# Fitting a nanobody to a DUF5611 domain-containing protein

This site on a DUF5611 domain-containing protein mixes hydrophobic side chains with charged and polar groups across helix, strand and loop. A binder has to cover the greasy parts while compensating any polar group it pulls away from water.

Target sequence: MQEYPIKRGLTKDLEQRVFTELRNCFGIEPEKSGSTYRIRFGALKKLEATIGAGGKTLRVDTESDISASDEVIIDTNKRFRKFLDAATGFSTKERVKRAKSVEGE

Starting nanobody (VHH): EVQLVESGGRLVRTGGSLRLSCAASGSTSRIILEGWFRQAPGKEREVVALIMVIFQSPWHADFVKGRFTISRDNAKNTVYLQMNSLKPEDTAVYYCAARLKGEKDFYWGQGTQVTVSS

This is the structural model for those sequences.
Amino acid sequence: MQEYPIKRGLTKDLEQRVFTELRNCFGIEPEKSGSTYRIRFGALKKLEATIGAGGKTLRVDTESDISASDEVIIDTNKRFRKFLDAATGFSTKERVKRAKSVEGE
Amino acid sequence: EVQLVESGGRLVRTGGSLRLSCAASGSTSRIILEGWFRQAPGKEREVVALIMVIFQSPWHADFVKGRFTISRDNAKNTVYLQMNSLKPEDTAVYYCAARLKGEKDFYWGQGTQVTVSS
């Protein structure tokens, strides 16, 4: 599981933006459970996005379809990066520098 | 185009724990799928756990769910297998494996022996 910081100035509307951007980037209505938003798409059997403690981080937990074709994986990754860019306010390069691996829960 | 080196296999008692490591070198930026297979004597090689590197998302075979956990340290290009609640049927040579973007076949490490005694 990865935890991403949110760019200053973008924390206020994080929950609504996560919902909106999951729908926009993947074309699927997310399922809500508490502060967690879930979709299934392409090479991702599960994408769960959870508002982190204090509302200033986004925790992202994923499960992959290992049988997916490279074409499906590449498309899914483009959408996933687009979602993370929009939700966090940081580019992929900036996120990699700032993200932390966390134990589940 | 990649080299994979496993470590950490040893003898352990039933119910014990063990952590395997696999360091990758070479064209590591092309790795899209990485993880662990195992082969017991007289059996076919079977997938244990994989991680889809670009999503950092794990997958575990049903027979190890709740007992084994795959993880990856991206800074070190190293994948790990944490094995808990080990059983004698987990005895096998464990192979690190990686599949690169655009390629069909896995690259393989040399294997590391895990032996679980009764």
């Amino acid at each position: 599981m990865q935890e991403y910081p949110i760019k200053r100035g973008l924390t206020k509307d994080l929950e609504q933006r996560v919902f909106t951007e999951l729908r926009n980037c993947f074309g699927i209505e997310p399922e809500k459970s508490g502060s967690t938003y879930r979709i299934r798409f392409g090479a991702l059997k599960k994408l769960e996005a959870t508002i982190g403690a204090g509302g200033k981080t986004l925790r992202v937990d994923t499960e992959s379809d290992i049988s997916a074709s490279d074409e499906v994986i590449i498309d899914t990754n483009k959408r996933f990066r687009k979602f993370l860019d929009a939700a966090t306010g940081f580019s992929t390069k900036e996120r990699v520098k700032r993200a932390k691996s966390v134990e589940g829960e | 185009e990649v080299q994979l080196v496993e470590s950490g296999g040893r003898l352990v008692r039933t119910g014990g724990s063990l952590r395997l490591s696999c360091a990758a070198s070479g064209s590591t930026s092309r790795i899209i799928l990485e993880g662990w297979f195992r082969q017991a004597p007289g059996k076919e090689r079977e997938v244990v756990a994989l991680i889809m590197v670009i999503f950092q998302s794990p997958w575990h075979a049903d027979f190890v769910k709740g007992r084994f956990t795959i993880s990856r340290d991206n800074a070190k290009n190293t994948v790990y297998l944490q094995m808990n609640s080990l059983k004698p049927e987990d005895t096998a040579v464990y192979y690190c494996a990686a599949r690169l973007k655009g390629e069909k076949d896995f690259y393989w490490g040399q294997g590391t022996q895990v032996t679980v005694s009764s």

All structures and outcomes here come from a structure prediction model rather than measurement, so real binding may differ. Numbering is sequential along each chain, with no antibody scheme applied. Each variant is built on the best design so far and compared with it.

## M52F and S57H

Both replacements put rings into the binder's CDR2. The starting design has no reliable placement, so the partners of Met52 and Ser57 are unknown. As a result of the pair, predicted affinity decreases, and the start is retained. The variant cannot be placed either, leaving no contacts to explain the drop.

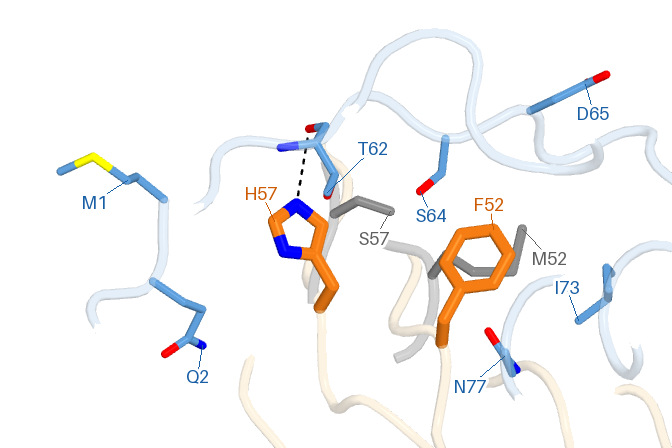
M52F and S57H near target Thr62, Ser64 and Ile73, with old side chains gray, new ones orange and target residues blue. Only one of the repeated predictions is pictured each time, with dashes for its possible hydrogen bonds; only those that persist from model to model count as bonds in the text.

## I54L

Binder Ile54 in CDR2, also without known partners, becomes its isomer leucine. Predicted binding strength seems higher than for the start, so I54L carries forward. The complex now has a defined arrangement, with Leu54 against target Asn77. Moving the branch point away from the backbone may help the side chain fit against the helix.

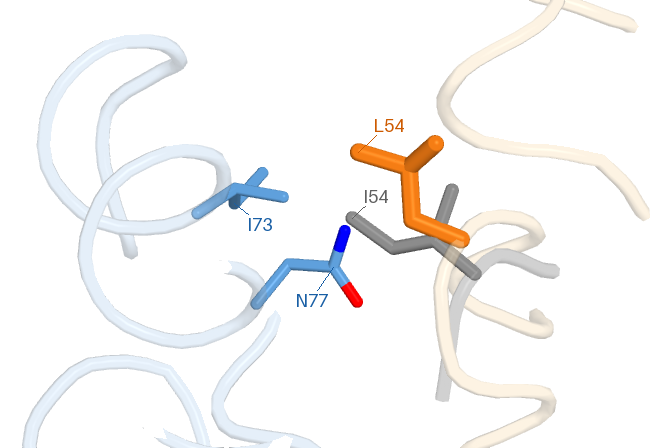
I54L beside target Ile73 and Asn77.

## M52I and P58H

In CDR2, Met52 touches target Ala43, Ser64 and Ile73, while Pro58 makes a backbone-to-backbone hydrogen bond with target Ser64. Changing them to isoleucine and histidine greatly decreases the binder's predicted affinity, and neither is kept. No dependable contacts emerge. Losing proline's rigidity could loosen the backbone pairing, but the replacements cannot be judged separately.

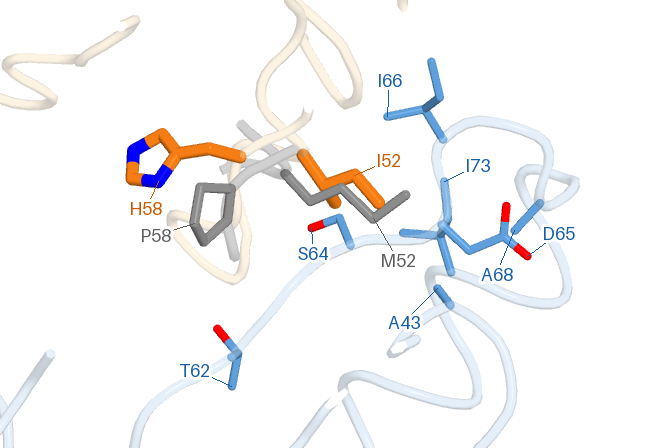
M52I and P58H with target Ala43, Ser64 and Ile73.

## I32T

Ile32 in CDR1 rests against target Asp70 and Ile73. With threonine there, the binder is predicted to fall far short of the best design so far, so Ile32 stays. The variant's placement is uncertain. Threonine is similarly branched but smaller and more polar, and probably covers target Ile73 less well.

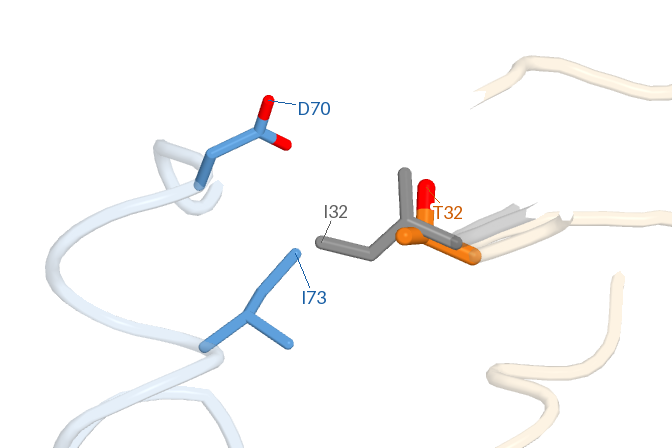
I32T next to target Asp70 and Ile73.

## R99S

Arg99 in CDR3 forms a salt bridge with target Asp70. In the R99S variant, the modelled bond with the target is much weaker, and arginine is retained. No clear binding mode survives, plausibly because a short, neutral serine cannot replace the charge pairing.

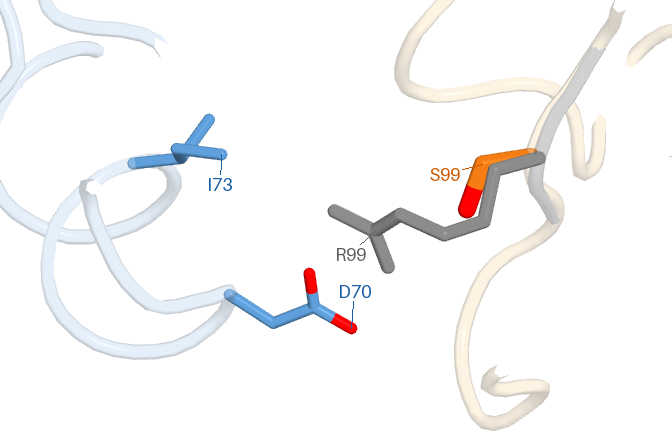
R99S overlaid on the earlier design's pose, near target Asp70 and Ile73.

## L54T and S57Y

Binder Leu54 touches target Asn77, and binder Ser57 hydrogen-bonds to target Thr62 and Ser64. Per the model, binding moves sharply downward when they become threonine and tyrosine, so both replacements are dropped. The new geometry is unresolved. Tyrosine may crowd the strand, or threonine may fit the helix poorly.

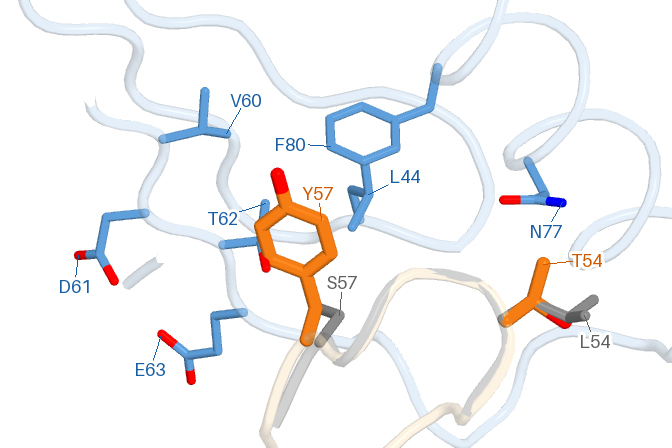
L54T and S57Y overlaid on the earlier design's pose, with target Thr62, Glu63 and Asn77.

## L50I and F55R

In CDR2, Leu50 meets target Ile66, while Phe55 nestles among target Ala43, Leu44, Ile73, Thr76, Asn77 and Phe80. As a result of L50I and F55R, expected affinity falls steeply, and the pair is discarded. The model gives no trustworthy complex. Burying arginine's charge in a largely nonpolar pocket is probably costly, although L50I may contribute.

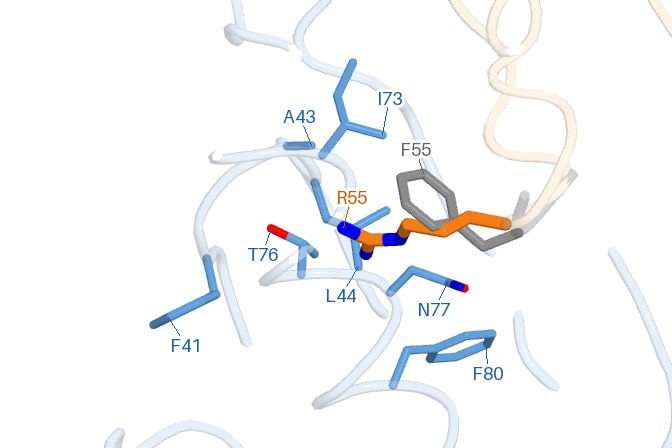
F55R overlaid on the earlier design's pose, among target Leu44, Ile73 and Phe80.

## Q56S

Gln56 in CDR2 hydrogen-bonds to target Gln2. Computed binding strength for the Q56S variant seems about level with the best design so far, which keeps its glutamine. Binder Ser56 only grazes target Gln2 and Thr62. The lost hydrogen bond apparently adds little, perhaps because water can substitute for it.

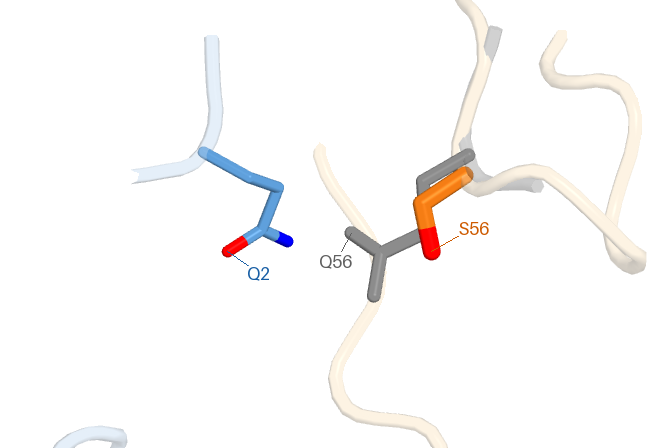
Q56S beside target Gln2.

## R99G

Glycine removes the side chain through which binder Arg99 pairs with target Asp70. The change greatly decreases the binder's predicted affinity and is not adopted. Its position on the target becomes unclear. Glycine adds flexibility, but the similar result with serine points to the missing arginine and its salt bridge as the shared cause.

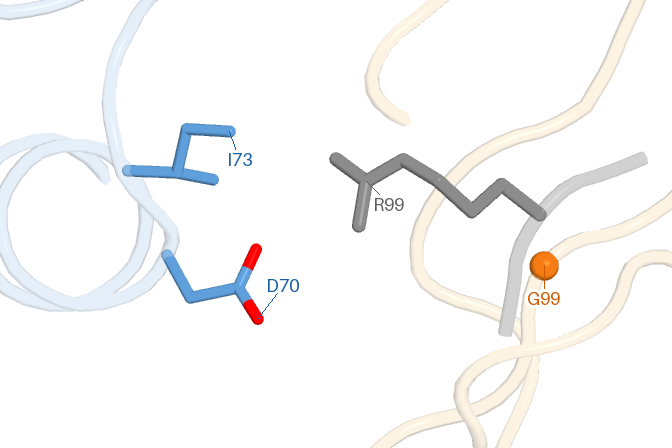
R99G near target Asp70 and Ile73.

## L50W and W59V

Leu50 and Trp59 in CDR2 both lean on target Ile66. With the first enlarged and the second shrunk, the binder is predicted to underperform by a wide margin, so both original residues stay. No contacts can be assigned with confidence. Packing around this target loop probably depends on where the bulk sits, though either replacement alone could be responsible.

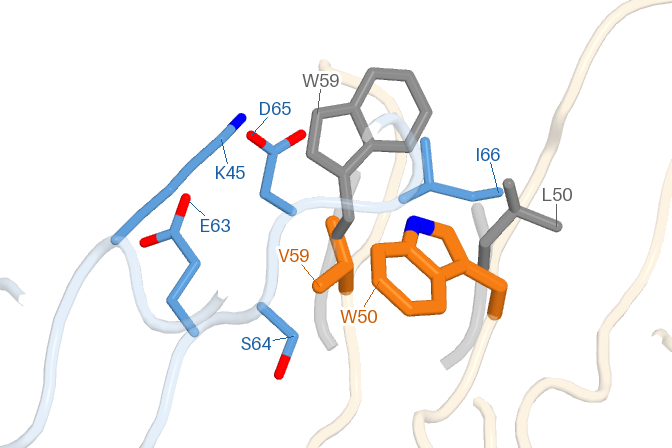
L50W and W59V around target Lys45, Glu63 and Ile66.

## K101E

Lys101 in CDR3 lies against target Ile74, and glutamate reverses its charge. In this variant, the predicted association is weaker, and lysine is retained. The model does not settle on an interface. Repulsion from nearby target Asp70 is a reasonable guess, as is poorer coverage of target Ile74.

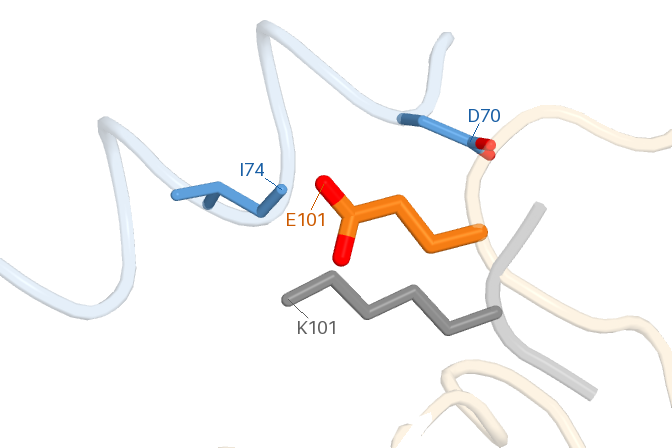
K101E with target Asp70 and Ile74.

## F55V

Valine replaces the binder's Phe55 ring in the pocket lined by target Leu44, Ile73, Phe80 and their neighbours. Per the model, binding moves downward, so Phe55 stays. The variant lacks a convincing placement. Valine is hydrophobic but probably too short, which suggests that this pocket needs volume as well as nonpolar character.

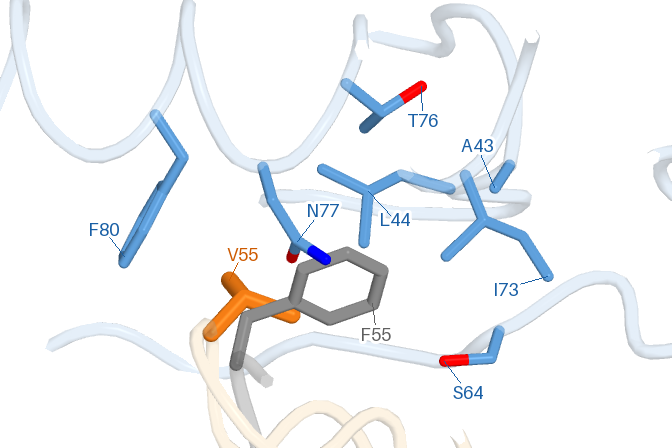
F55V among target Ala43, Leu44, Ile73 and Phe80.

## M52I and W59L

Binder Met52 contacts target Ala43, Ser64 and Ile73, and binder Trp59 covers target Ile66. As a result of these two replacements, predicted affinity drops heavily, and neither is kept. The new contacts are uncertain. M52I and the loss of Trp59 have each appeared in another unfavorable pair, but neither is tested alone, so the cause remains open.

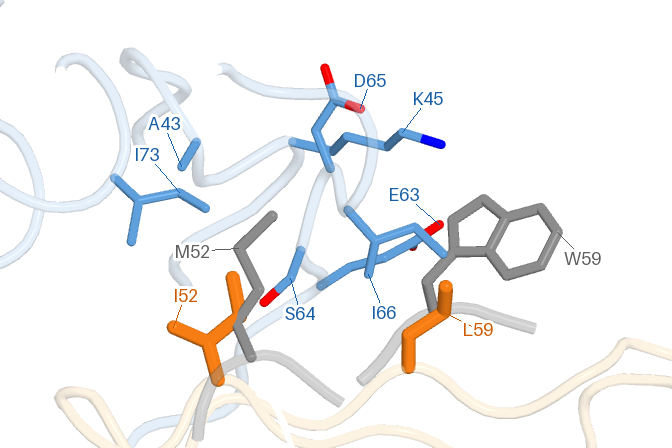
M52I and W59L near target Ser64, Ile66 and Ile73.

## M52T

Threonine puts a short, hydroxyl-bearing side chain where binder Met52 touches target Ala43, Ser64 and Ile73. Predicted binding strength seems far higher than for the best design so far, and M52T carries forward alongside I54L.

Binder Thr52 hydrogen-bonds to target Ser64 while still touching target Ile73, and binder Leu54 gains contact with target Ile74. Threonine probably suits this boundary by offering a hydroxyl to the serine and a methyl group to the hydrophobic surface. The isoleucine and phenylalanine tried here lack that hydroxyl.

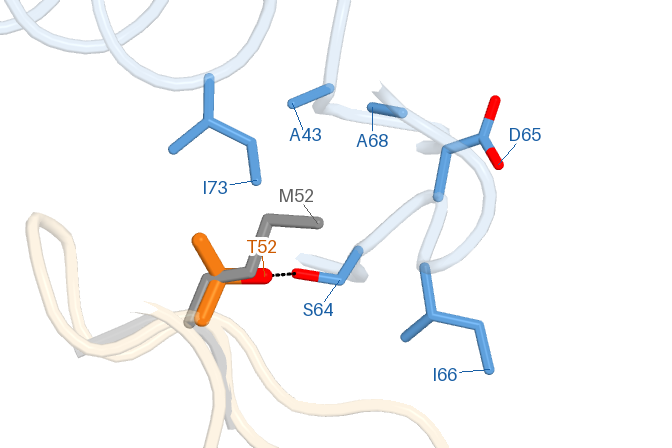
M52T beside target Ala43, Ser64 and Ile73.

## L54V and G102A

Binder Leu54 now touches target Ile74 and Asn77, while Gly102 in CDR3 hydrogen-bonds through its backbone to target Asp70. Changing them to valine and alanine greatly decreases modelled affinity, and both replacements are set aside. No reliable arrangement remains. Valine branches next to the backbone, like the isoleucine and threonine seen at position 54, and may fit poorly. Alanine's methyl could equally disturb the CDR3 loop.

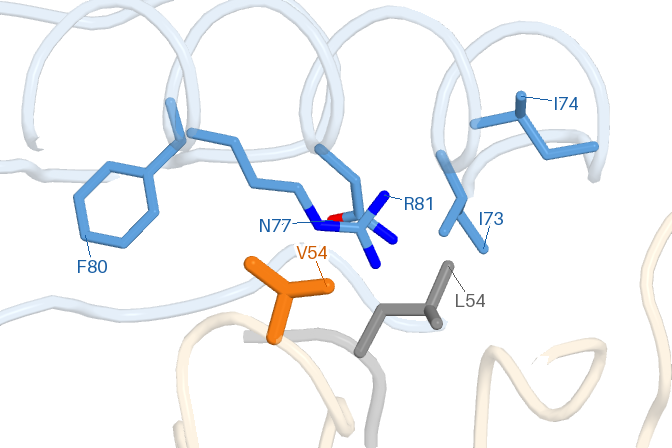
L54V near target Ile74, Asn77 and Phe80.

## S57A and K101L

Binder Ser57 hydrogen-bonds along target Thr62, Glu63 and Ser64, and binder Lys101 rests on target Ile74. With alanine and leucine in their places, the binder is predicted to outperform the best design so far, and both carry forward.

Binder Ala57 sits against the same strand residues without those hydrogen bonds, and Leu101 contacts target Asp70 and Ile74. Elsewhere in the binder, Phe55 picks up target Ala43, a contact also seen earlier, while Leu54 loses target Ile74. Leucine at 101 may cover the helix better, and small size may matter more than polarity at 57, but the gain belongs to the pair.

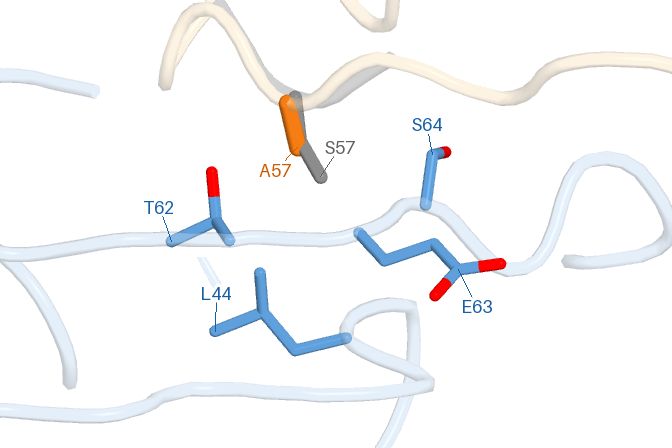
S57A against target Thr62, Glu63 and Ser64.

## The design with M52T, I54L, S57A and K101L

The best design overall combines these replacements. It is predicted to bind far better than the start, with a confidently modelled interface.

Final sequence: EVQLVESGGRLVRTGGSLRLSCAASGSTSRIILEGWFRQAPGKEREVVALITVLFQAPWHADFVKGRFTISRDNAKNTVYLQMNSLKPEDTAVYYCAARLLGEKDFYWGQGTQVTVSS

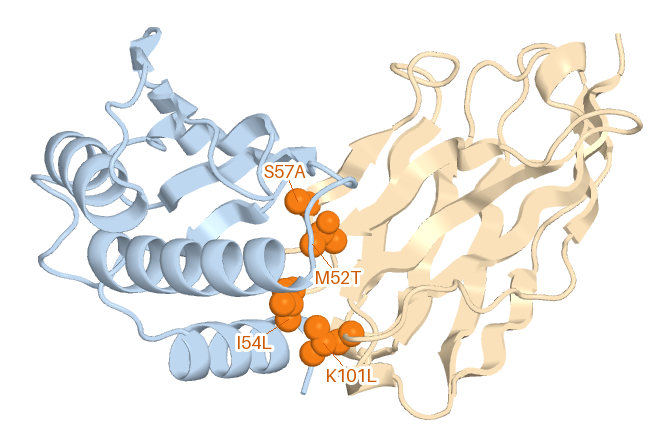
The whole final complex, with the target pale blue, the binder pale orange and side chains that differ from the start as orange spheres.

## What this target wants from a binder

The predictions favor an interface built largely on CDR2. Binder Phe55 supplies a large nonpolar ring between the target's loop and helix, Leu54 fits against target Asn77, and Thr52 serves both polar target Ser64 and hydrophobic target Ile73.

Along the target strand, the favored design has a small residue at binder position 57 and backbone pairing from Pro58, with binder Leu50 and Trp59 covering target Ile66. Evidence for these comes only from paired replacements. Binder position 56 tolerates serine, and the salt bridge from framework Lys65 to target Glu63 is untested.

At the helix, the predictions favor binder Arg99 and the Gly102 backbone facing target Asp70, flanked by the binder's hydrophobic Ile32 and Leu101. They argue against removing that arginine, making position 32 polar, putting an acid at 101 or shrinking Phe55. More tentatively, they disfavor charge at 55, bulky rings at 57 and branching next to the backbone at 54.